# Substitutions in a nanobody designed against beta-phosphoglucomutase

The target was beta-phosphoglucomutase from Lentilactobacillus, possibly a single domain of the enzyme. The site comprised helical surfaces rich in charged and aliphatic side chains, together with adjoining loops. All structures and binding effects described here were computed, and none was measured experimentally.

Target sequence: MTKFDDIKGFVFDLDGVITDTSVFHSQAWHQVADKVGAPWSQELEDGLKGISRMDSLEMILKAGNLSDKYTDEEKLTLQLKEYQLSQVS

Starting nanobody: QVQLVESGGGLVQAEGSLRLSCLVSGDDFSLFPKGWYRQAPGKQREFVARIRPNGDTDYADSVRGRFTISKDNSKKTLYLQMGSLQPEDTAVYYCRLEAFIDYWGQGTQVTVSS

Co-folded model of the target and the binder:
């Protein structure tokens, strides 16, 4: 269990069937929110469950009054950064 | 690989002006806070200025009103316009990109002669 860099996180799970990846995504979105300067709250975190990555980012940016501070291309890059963060956890 | 390359340092007379540049490789430039730090001989590295993606800026008290931080996202370049330079501004100036890990340049020397 010490070798991680070649293994996807959920390969690590004993049952392998259902992994609560929402924790990894919530943690990743929290890091994104902190870096862009958006406030984080339990209400925001709860609202991110079960929605697309694009909608999640928009909720975070709106919480920080940042929706107009990024181009569409930059928003896509931030979504990729969230994905990458959630894969490493 | 993110690399930060500072340029524009040199020798300048007191009360003079100098503009530092920091070119950042990769696609992360526009996404994160970025700024300038400096280290004078025998001193600890200190914060100089920061610009955030939303355009908000922050300055150390010692440089407020004399230095201006700015950025050009299309050129992936961070700038520090330094005016009214004094001998105590002499230092190595470092560029920093504050991503999920910190990236630092190798520094550029600024020397202000009286």
């Amino acid at each position: 269990m010490t070798k991680f860099d070649d293994i996807k996180g959920f390969v690590f799970d004993l049952d392998g069937v259902i992994t609560d990846t929402s924790v990894f995504h919530s943690q990743a979105w929290h890091q994104v929110a902190d870096k862009v300067g958006a406030p984080w709250s339990q209400e925001l975190e709860d609202g991110l469950k079960g929605i697309s990555r694009m909608d999640s980012l928009e909720m975070i940016l709106k919480a920080g009054n940042l929706s107009d501070k990024y181009t569409d291309e930059e928003k896509l890059t931030l979504q990729l950064k969230e994905y990458q963060l959630s894969q490493v956890s | 690989q993110v690399q930060l390359v500072e340029s524009g340092g040199g020798l300048v007379q007191a009360e003079g002006s100098l503009r530092l540049s920091c070119l950042v490789s990769g696609d992360d430039f526009s996404l994160f806070p970025k700024g300038w730090y400096r280290q004078a001989p025998g001193k600890q590295r200190e914060f100089v200025a920061r610009i955030r993606p939303n355009g908000d800026t922050d300055y150390a008290d010692s440089v407020r009103g004399r230095f201006t931080i700015s950025k050009d996202n299309s050129k992936k370049t961070l700038y520090l316009q330094m005016g009214s330079l004094q001998p105590e501004d002499t230092a190595v100036y470092y560029c920093r990109l504050e991503a999920f890990i910190d990236y630092w340049g190798q520094g550029t020397q600024v020397t202000v002669s009286s």

Numbering runs sequentially along each chain rather than by an antibody scheme, and residues belong to the nanobody unless marked as the target's. Initially, CDR1 faced target K35, E74, T77, L78 and K81, and CDR2 met target L66 and Y70. CDR3 lay against target Q31, V32, K35 and L85. Each mutant was made from, and compared with, the current lead, which at first was the starting design.

## 1. D28->E

D28->E left predicted binding essentially unchanged. Both acids formed a salt bridge from CDR1 to target K81, so the extra length apparently added nothing, and D28 was retained.

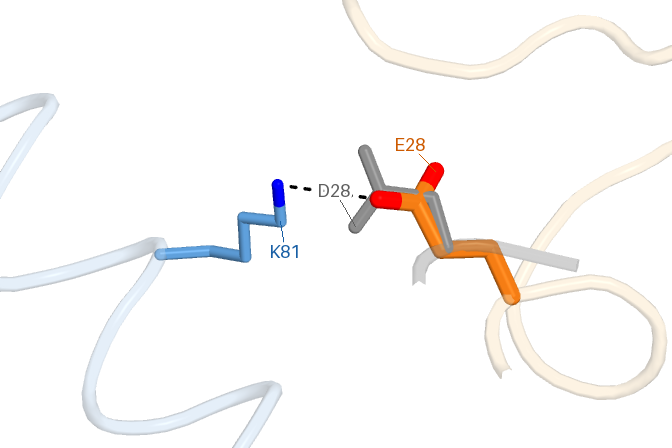
D28->E near target K81, with the old side chain gray, the new one orange and target residues blue. Only one of the repeated predictions is pictured each time, with dashes for its possible hydrogen bonds; the text counts only contacts that most of the models share.

## 2. E98->W + A99->Y

E98->W + A99->Y gave a poorer predicted binder. Both original CDR3 residues had hydrogen-bonded to target K35 through their backbones, whereas the mutant could not be placed reliably. The large rings may have crowded this spot, but their effects were not separated.

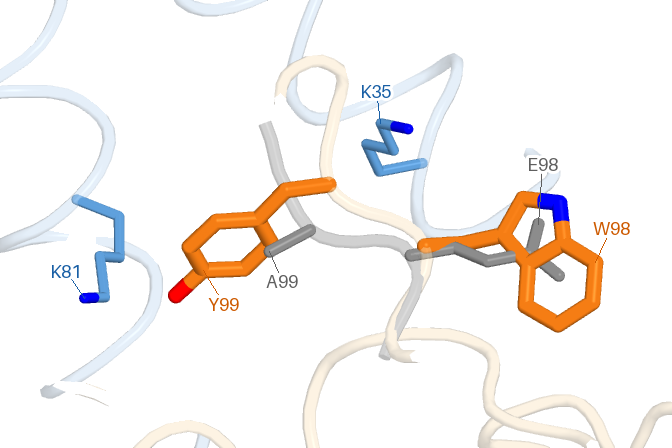
E98->W + A99->Y overlaid on the earlier pose, with target K35 and K81.

## 3. F100->T

F100->T was computed to be unfavorable. The CDR3 phenyl ring had rested against target Q31, V32, K35 and L85, and no dependable pose emerged without it. Small, polar threonine probably could not cover that surface.

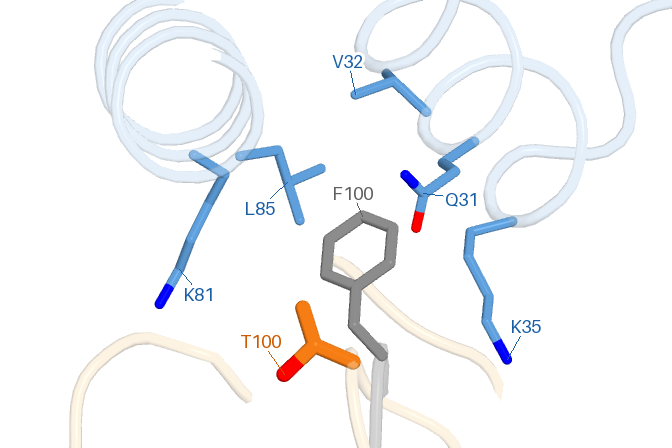
F100->T overlaid on the earlier pose, with target Q31, V32, K35, K81 and L85.

## 4. S30->R + P33->N

S30->R + P33->N produced a much better predicted binder, which became the current lead. In CDR1, S30 had hydrogen-bonded to target E74. R30 lay along that glutamate, formed a salt bridge with it and hydrogen-bonded to the target K69 backbone. P33 had only grazed target K35, whereas N33 hydrogen-bonded to the target D34 backbone and made a main-chain hydrogen bond with target K35.

Arginine offers reach and positive charge, and asparagine has hydrogen-bond donors that proline lacks, so either could have contributed. Elsewhere, L31 gained a backbone hydrogen bond to target Y70, and N54 bonded to the target G64 backbone. Lost were the D28 bridge to target K81, the L31 contact with target T77 and the E98 backbone bond to target K35.

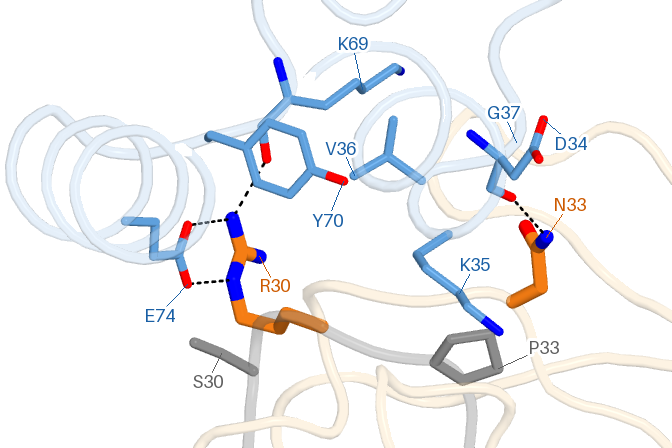
S30->R + P33->N with target D34, K35, V36, G37, K69, Y70 and E74.

## 5. R52->Q

R52->Q was computed to be about neutral and was not kept. Both CDR2 side chains leaned against target G37, suggesting that this contact did not need a positive charge.

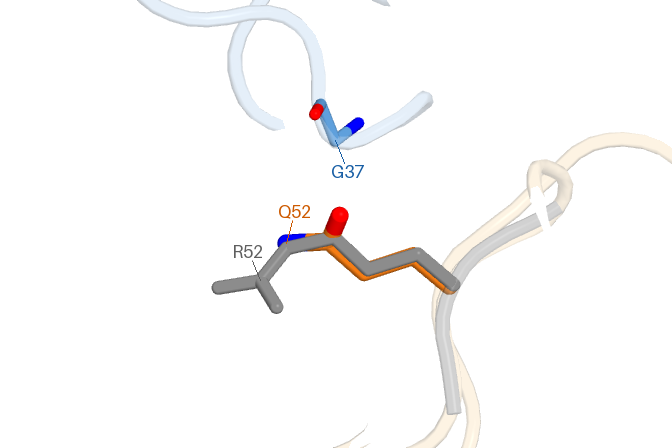
R52->Q beside target G37.

## 6. E98->D

E98->D was computed to be favorable and entered the current lead. E98 had only brushed target K35, but D98 formed a salt bridge with it. The shorter side chain presumably held its carboxylate in a better position for the lysine.

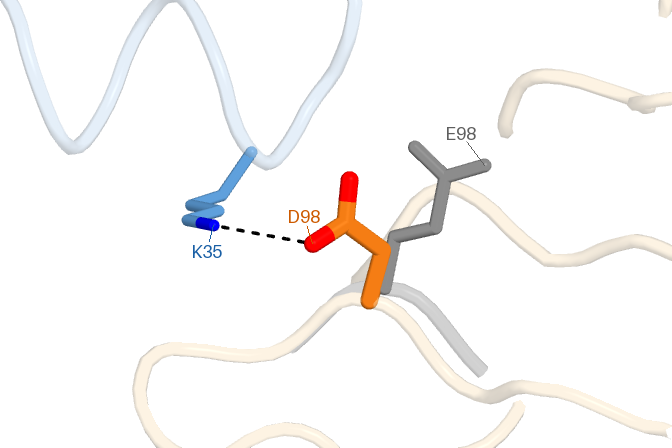
E98->D beside target K35.

## 7. L31->R

L31->R made a far poorer predicted binder. In CDR1, L31 had nestled against target Y70 and E74, with a backbone hydrogen bond to the tyrosine. The mutant had no reliable pose, so a long, charged residue seemed unsuited to this spot despite the nearby acid.

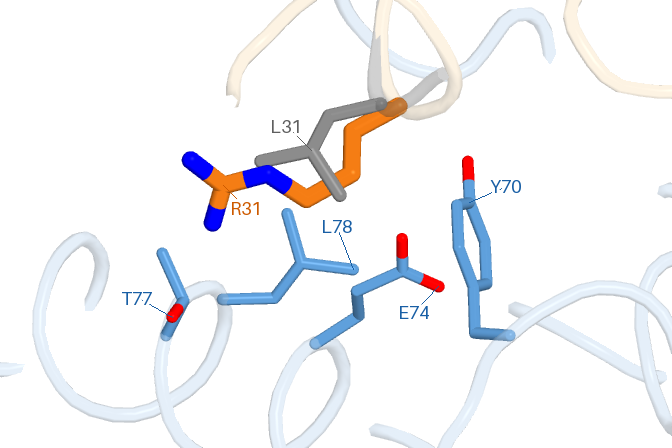
L31->R overlaid on the earlier pose, with target Y70, E74, T77 and L78.

## 8. D28->E

D28->E, on this background, yielded a better predicted binder and was carried forward. D28 had no steady target contact by then, and E28 restored the salt bridge to target K81. Unlike in mutant 1, the extra methylene apparently supplied reach that aspartate lacked.

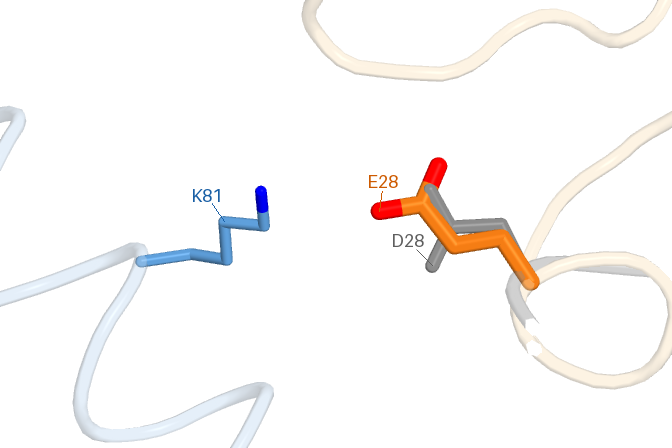
D28->E near target K81.

## 9. F100->T

F100->T was computed to be strongly unfavorable in the current lead. F100 had covered target Q31, V32, K35, K81 and L85, while threonine only skimmed target K35, K81 and L85. R30 also lost its close fit against target E74. New contacts from L31, F32 and N33 evidently did not make up for the ring.

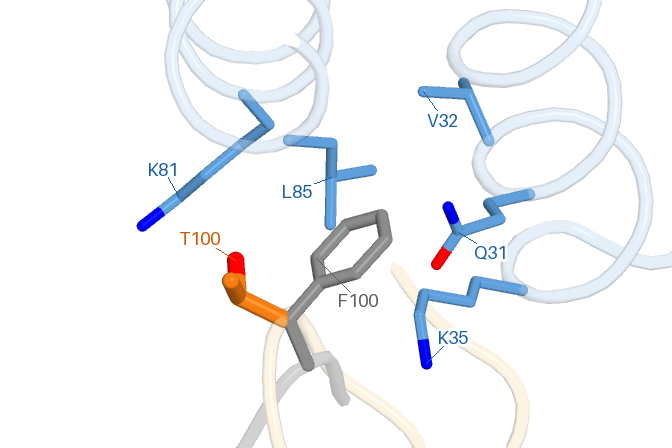
F100->T with target Q31, V32, K35, K81 and L85.

## 10. N33->D + R52->H

With N33->D + R52->H, the nanobody was a much poorer predicted binder and lacked a dependable pose. N33 had hydrogen-bonded to the backbone of target D34, K35 and G37, and R52 had touched target G37. Aspartate cannot donate side-chain hydrogen bonds to carbonyls and might be repelled by target D34, although the histidine could also have been responsible.

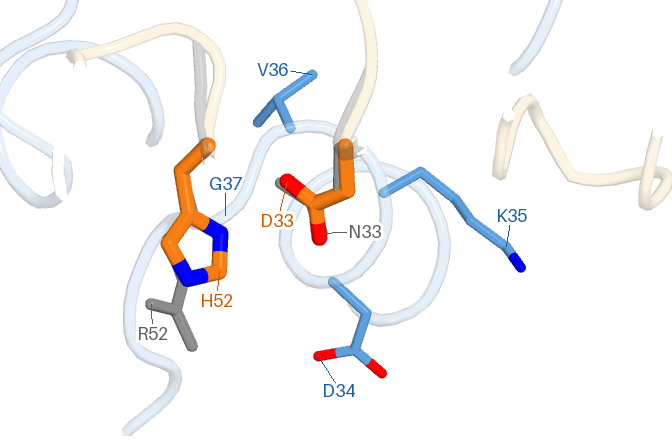
N33->D + R52->H overlaid on the earlier pose, with target D34, K35, V36 and G37.

## 11. N54->T

N54->T proved highly unfavorable in the computation. Threonine preserved the CDR2 contact with target L66 but lost the hydrogen bond to the target G64 backbone. Its hydroxyl probably could not reach as far as the asparagine amide.

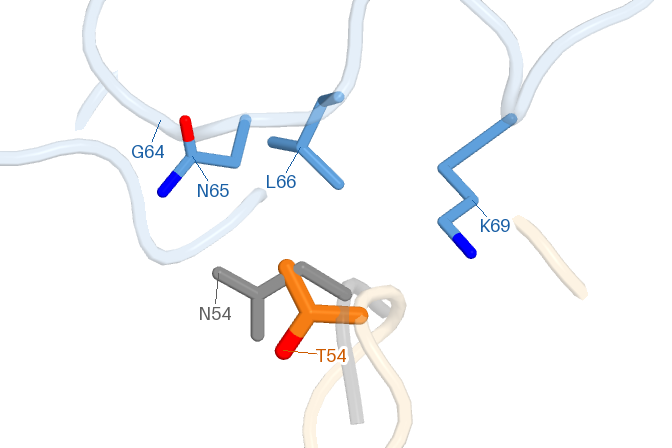
N54->T with target G64, N65, L66 and K69.

## 12. F100->I

F100->I resulted in a poorer predicted binder. Of the target surface under the ring, isoleucine kept only K81, although F32 gained contacts with target V36 and K81. Hydrophobicity alone therefore seemed insufficient at position 100.

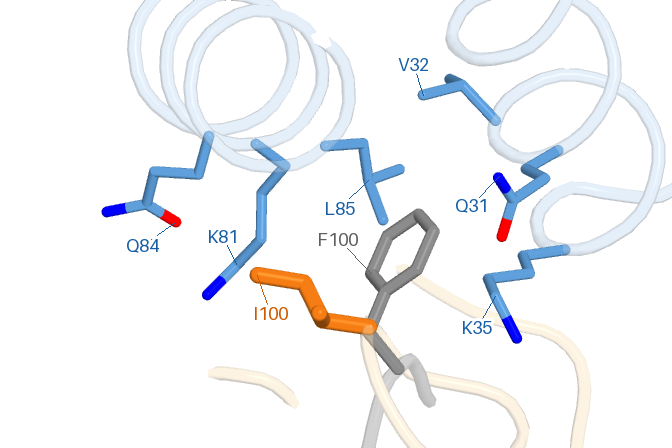
F100->I with target Q31, V32, K35, K81, Q84 and L85.

## 13. D98->A

D98->A was computed to be very unfavorable. Alanine gave up the salt bridge and hardly reached target K35, and the E28 bridge to target K81 disappeared as well. The aspartate may thus have helped position the wider interface.

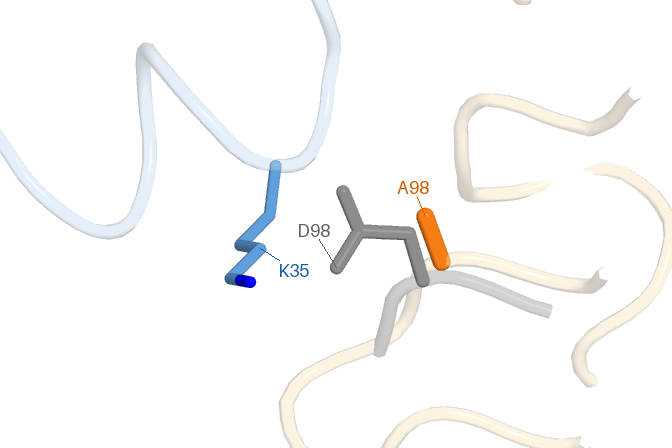
D98->A beside target K35.

## 14. F32->L + A99->T

The F32->L + A99->T mutant was a far poorer predicted binder. F32 in CDR1 had spanned target K35 and L78, whereas leucine reached only the lysine. T99 retained the backbone hydrogen bond to target K35, and L31 and D98 gained minor contacts. Losing the ring was a plausible cause, but a cost from threonine could not be excluded.

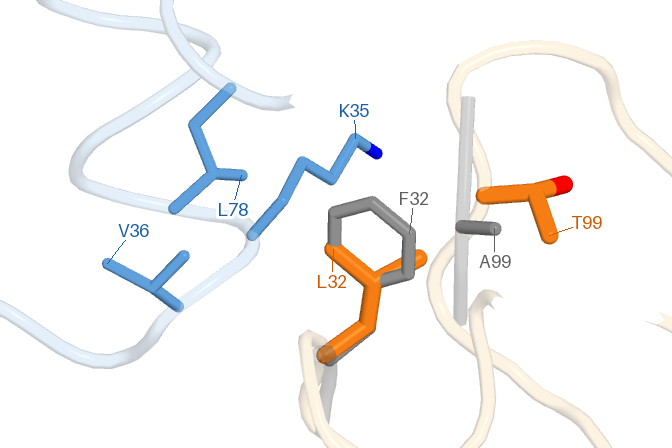
F32->L + A99->T with target K35, V36 and L78.

## 15. L31->F + F32->H

L31->F + F32->H was computed to be strongly unfavorable and left the pose uncertain. L31 had fitted against target Y70 and E74, and F32 against target K35 and L78. Added bulk at position 31, added polarity at position 32, or both may have disturbed this patch.

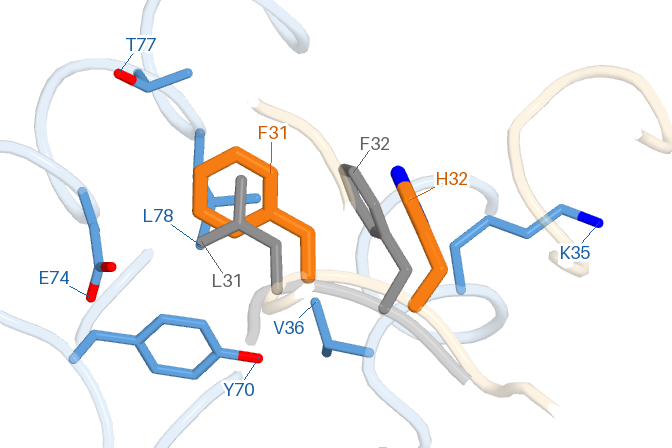
L31->F + F32->H overlaid on the earlier pose, with target K35, V36, Y70, E74, T77 and L78.

## 16. R52->Y

R52->Y led to a poorer predicted binder. Tyrosine touched target G37, as arginine and glutamine had, so the contacts did not explain the decline.

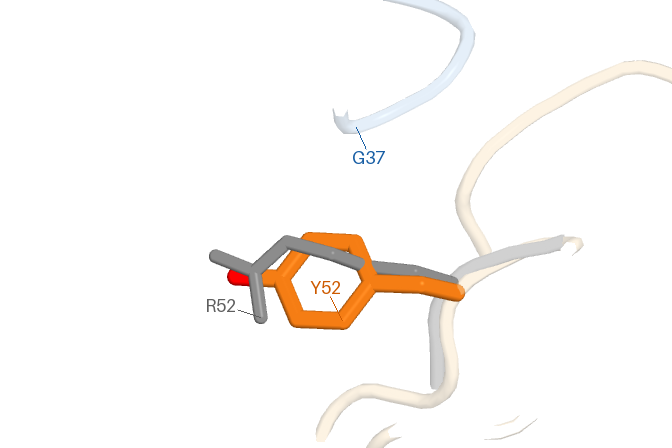
R52->Y beside target G37.

## 17. F100->L

F100->L was unfavorable in the computation. Leucine retained only target L85 from the phenylalanine's footprint, and D98 lost its salt bridge to target K35, despite added contacts from F32 and N33. Like isoleucine, it appeared unable to replace a broad, flat ring.

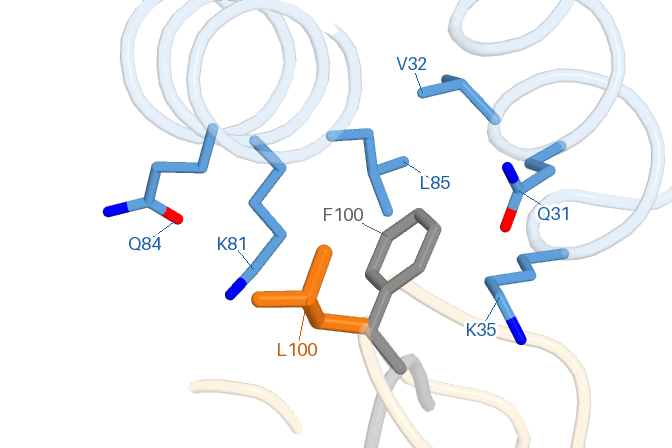
F100->L with target Q31, V32, K35, K81, Q84 and L85.

## 18. D98->Y

D98->Y gave a much poorer predicted binder, for which no pose could be trusted. The substitution replaced the charged partner of target K35 with a bulky neutral ring, again suggesting that a compact acid suited this position.

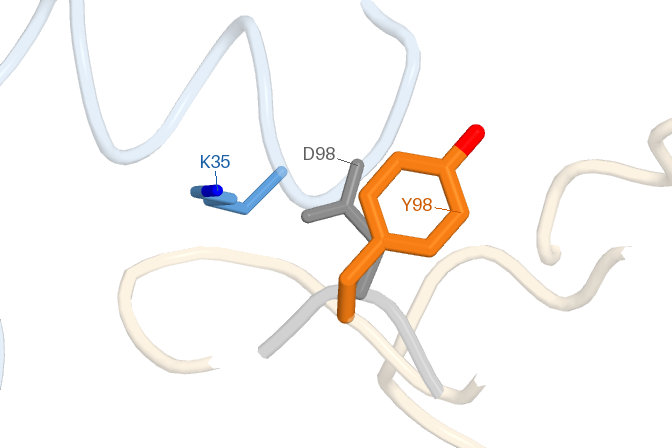
D98->Y overlaid on the earlier pose, with target K35.

## 19. F100->Y

F100->Y was computed to be highly unfavorable. Tyrosine kept the contacts with target Q31, V32, K35, K81 and L85, but nanobody R96 now lay close to the like-charged target K35. That repulsion, or an awkwardly placed hydroxyl, may have outweighed the preserved packing.

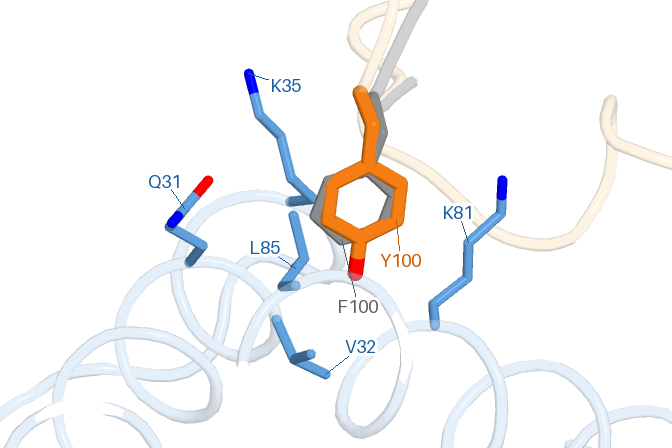
F100->Y with target Q31, V32, K35, K81 and L85.

## Final design and target preferences

The best design was mutant 8, carrying D28->E + S30->R + P33->N + E98->D. It was a far better predicted binder than the starting nanobody, and its interface was modelled with confidence.

Final sequence: QVQLVESGGGLVQAEGSLRLSCLVSGDEFRLFNKGWYRQAPGKQREFVARIRPNGDTDYADSVRGRFTISKDNSKKTLYLQMGSLQPEDTAVYYCRLDAFIDYWGQGTQVTVSS

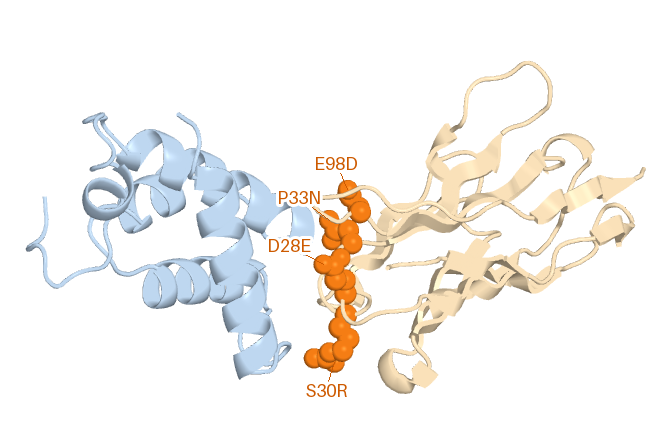
The final complex, with the target pale blue, the nanobody pale orange and side chains that differ from the start as orange spheres.

The predictions favored acids of the right length opposite the target's lysines: aspartate at nanobody position 98 for target K35 and, in the later designs, glutamate at 28 for target K81. They also favored R30 and N33, introduced only as a pair, which engaged target E74 and the target backbone. N54 supplied a further amide for the target G64 backbone.

For nonpolar contact, phenylalanine at 100 was preferred to every alternative tried. L31 and F32 also appeared worth keeping, although F32 was never changed alone. Position 52 accepted arginine or glutamine. The predictions argued against smaller residues or tyrosine at 100, loss of the acid at 98, arginine at 31, tyrosine at 52 and threonine at 54, and suggested keeping positive charge away from target K35.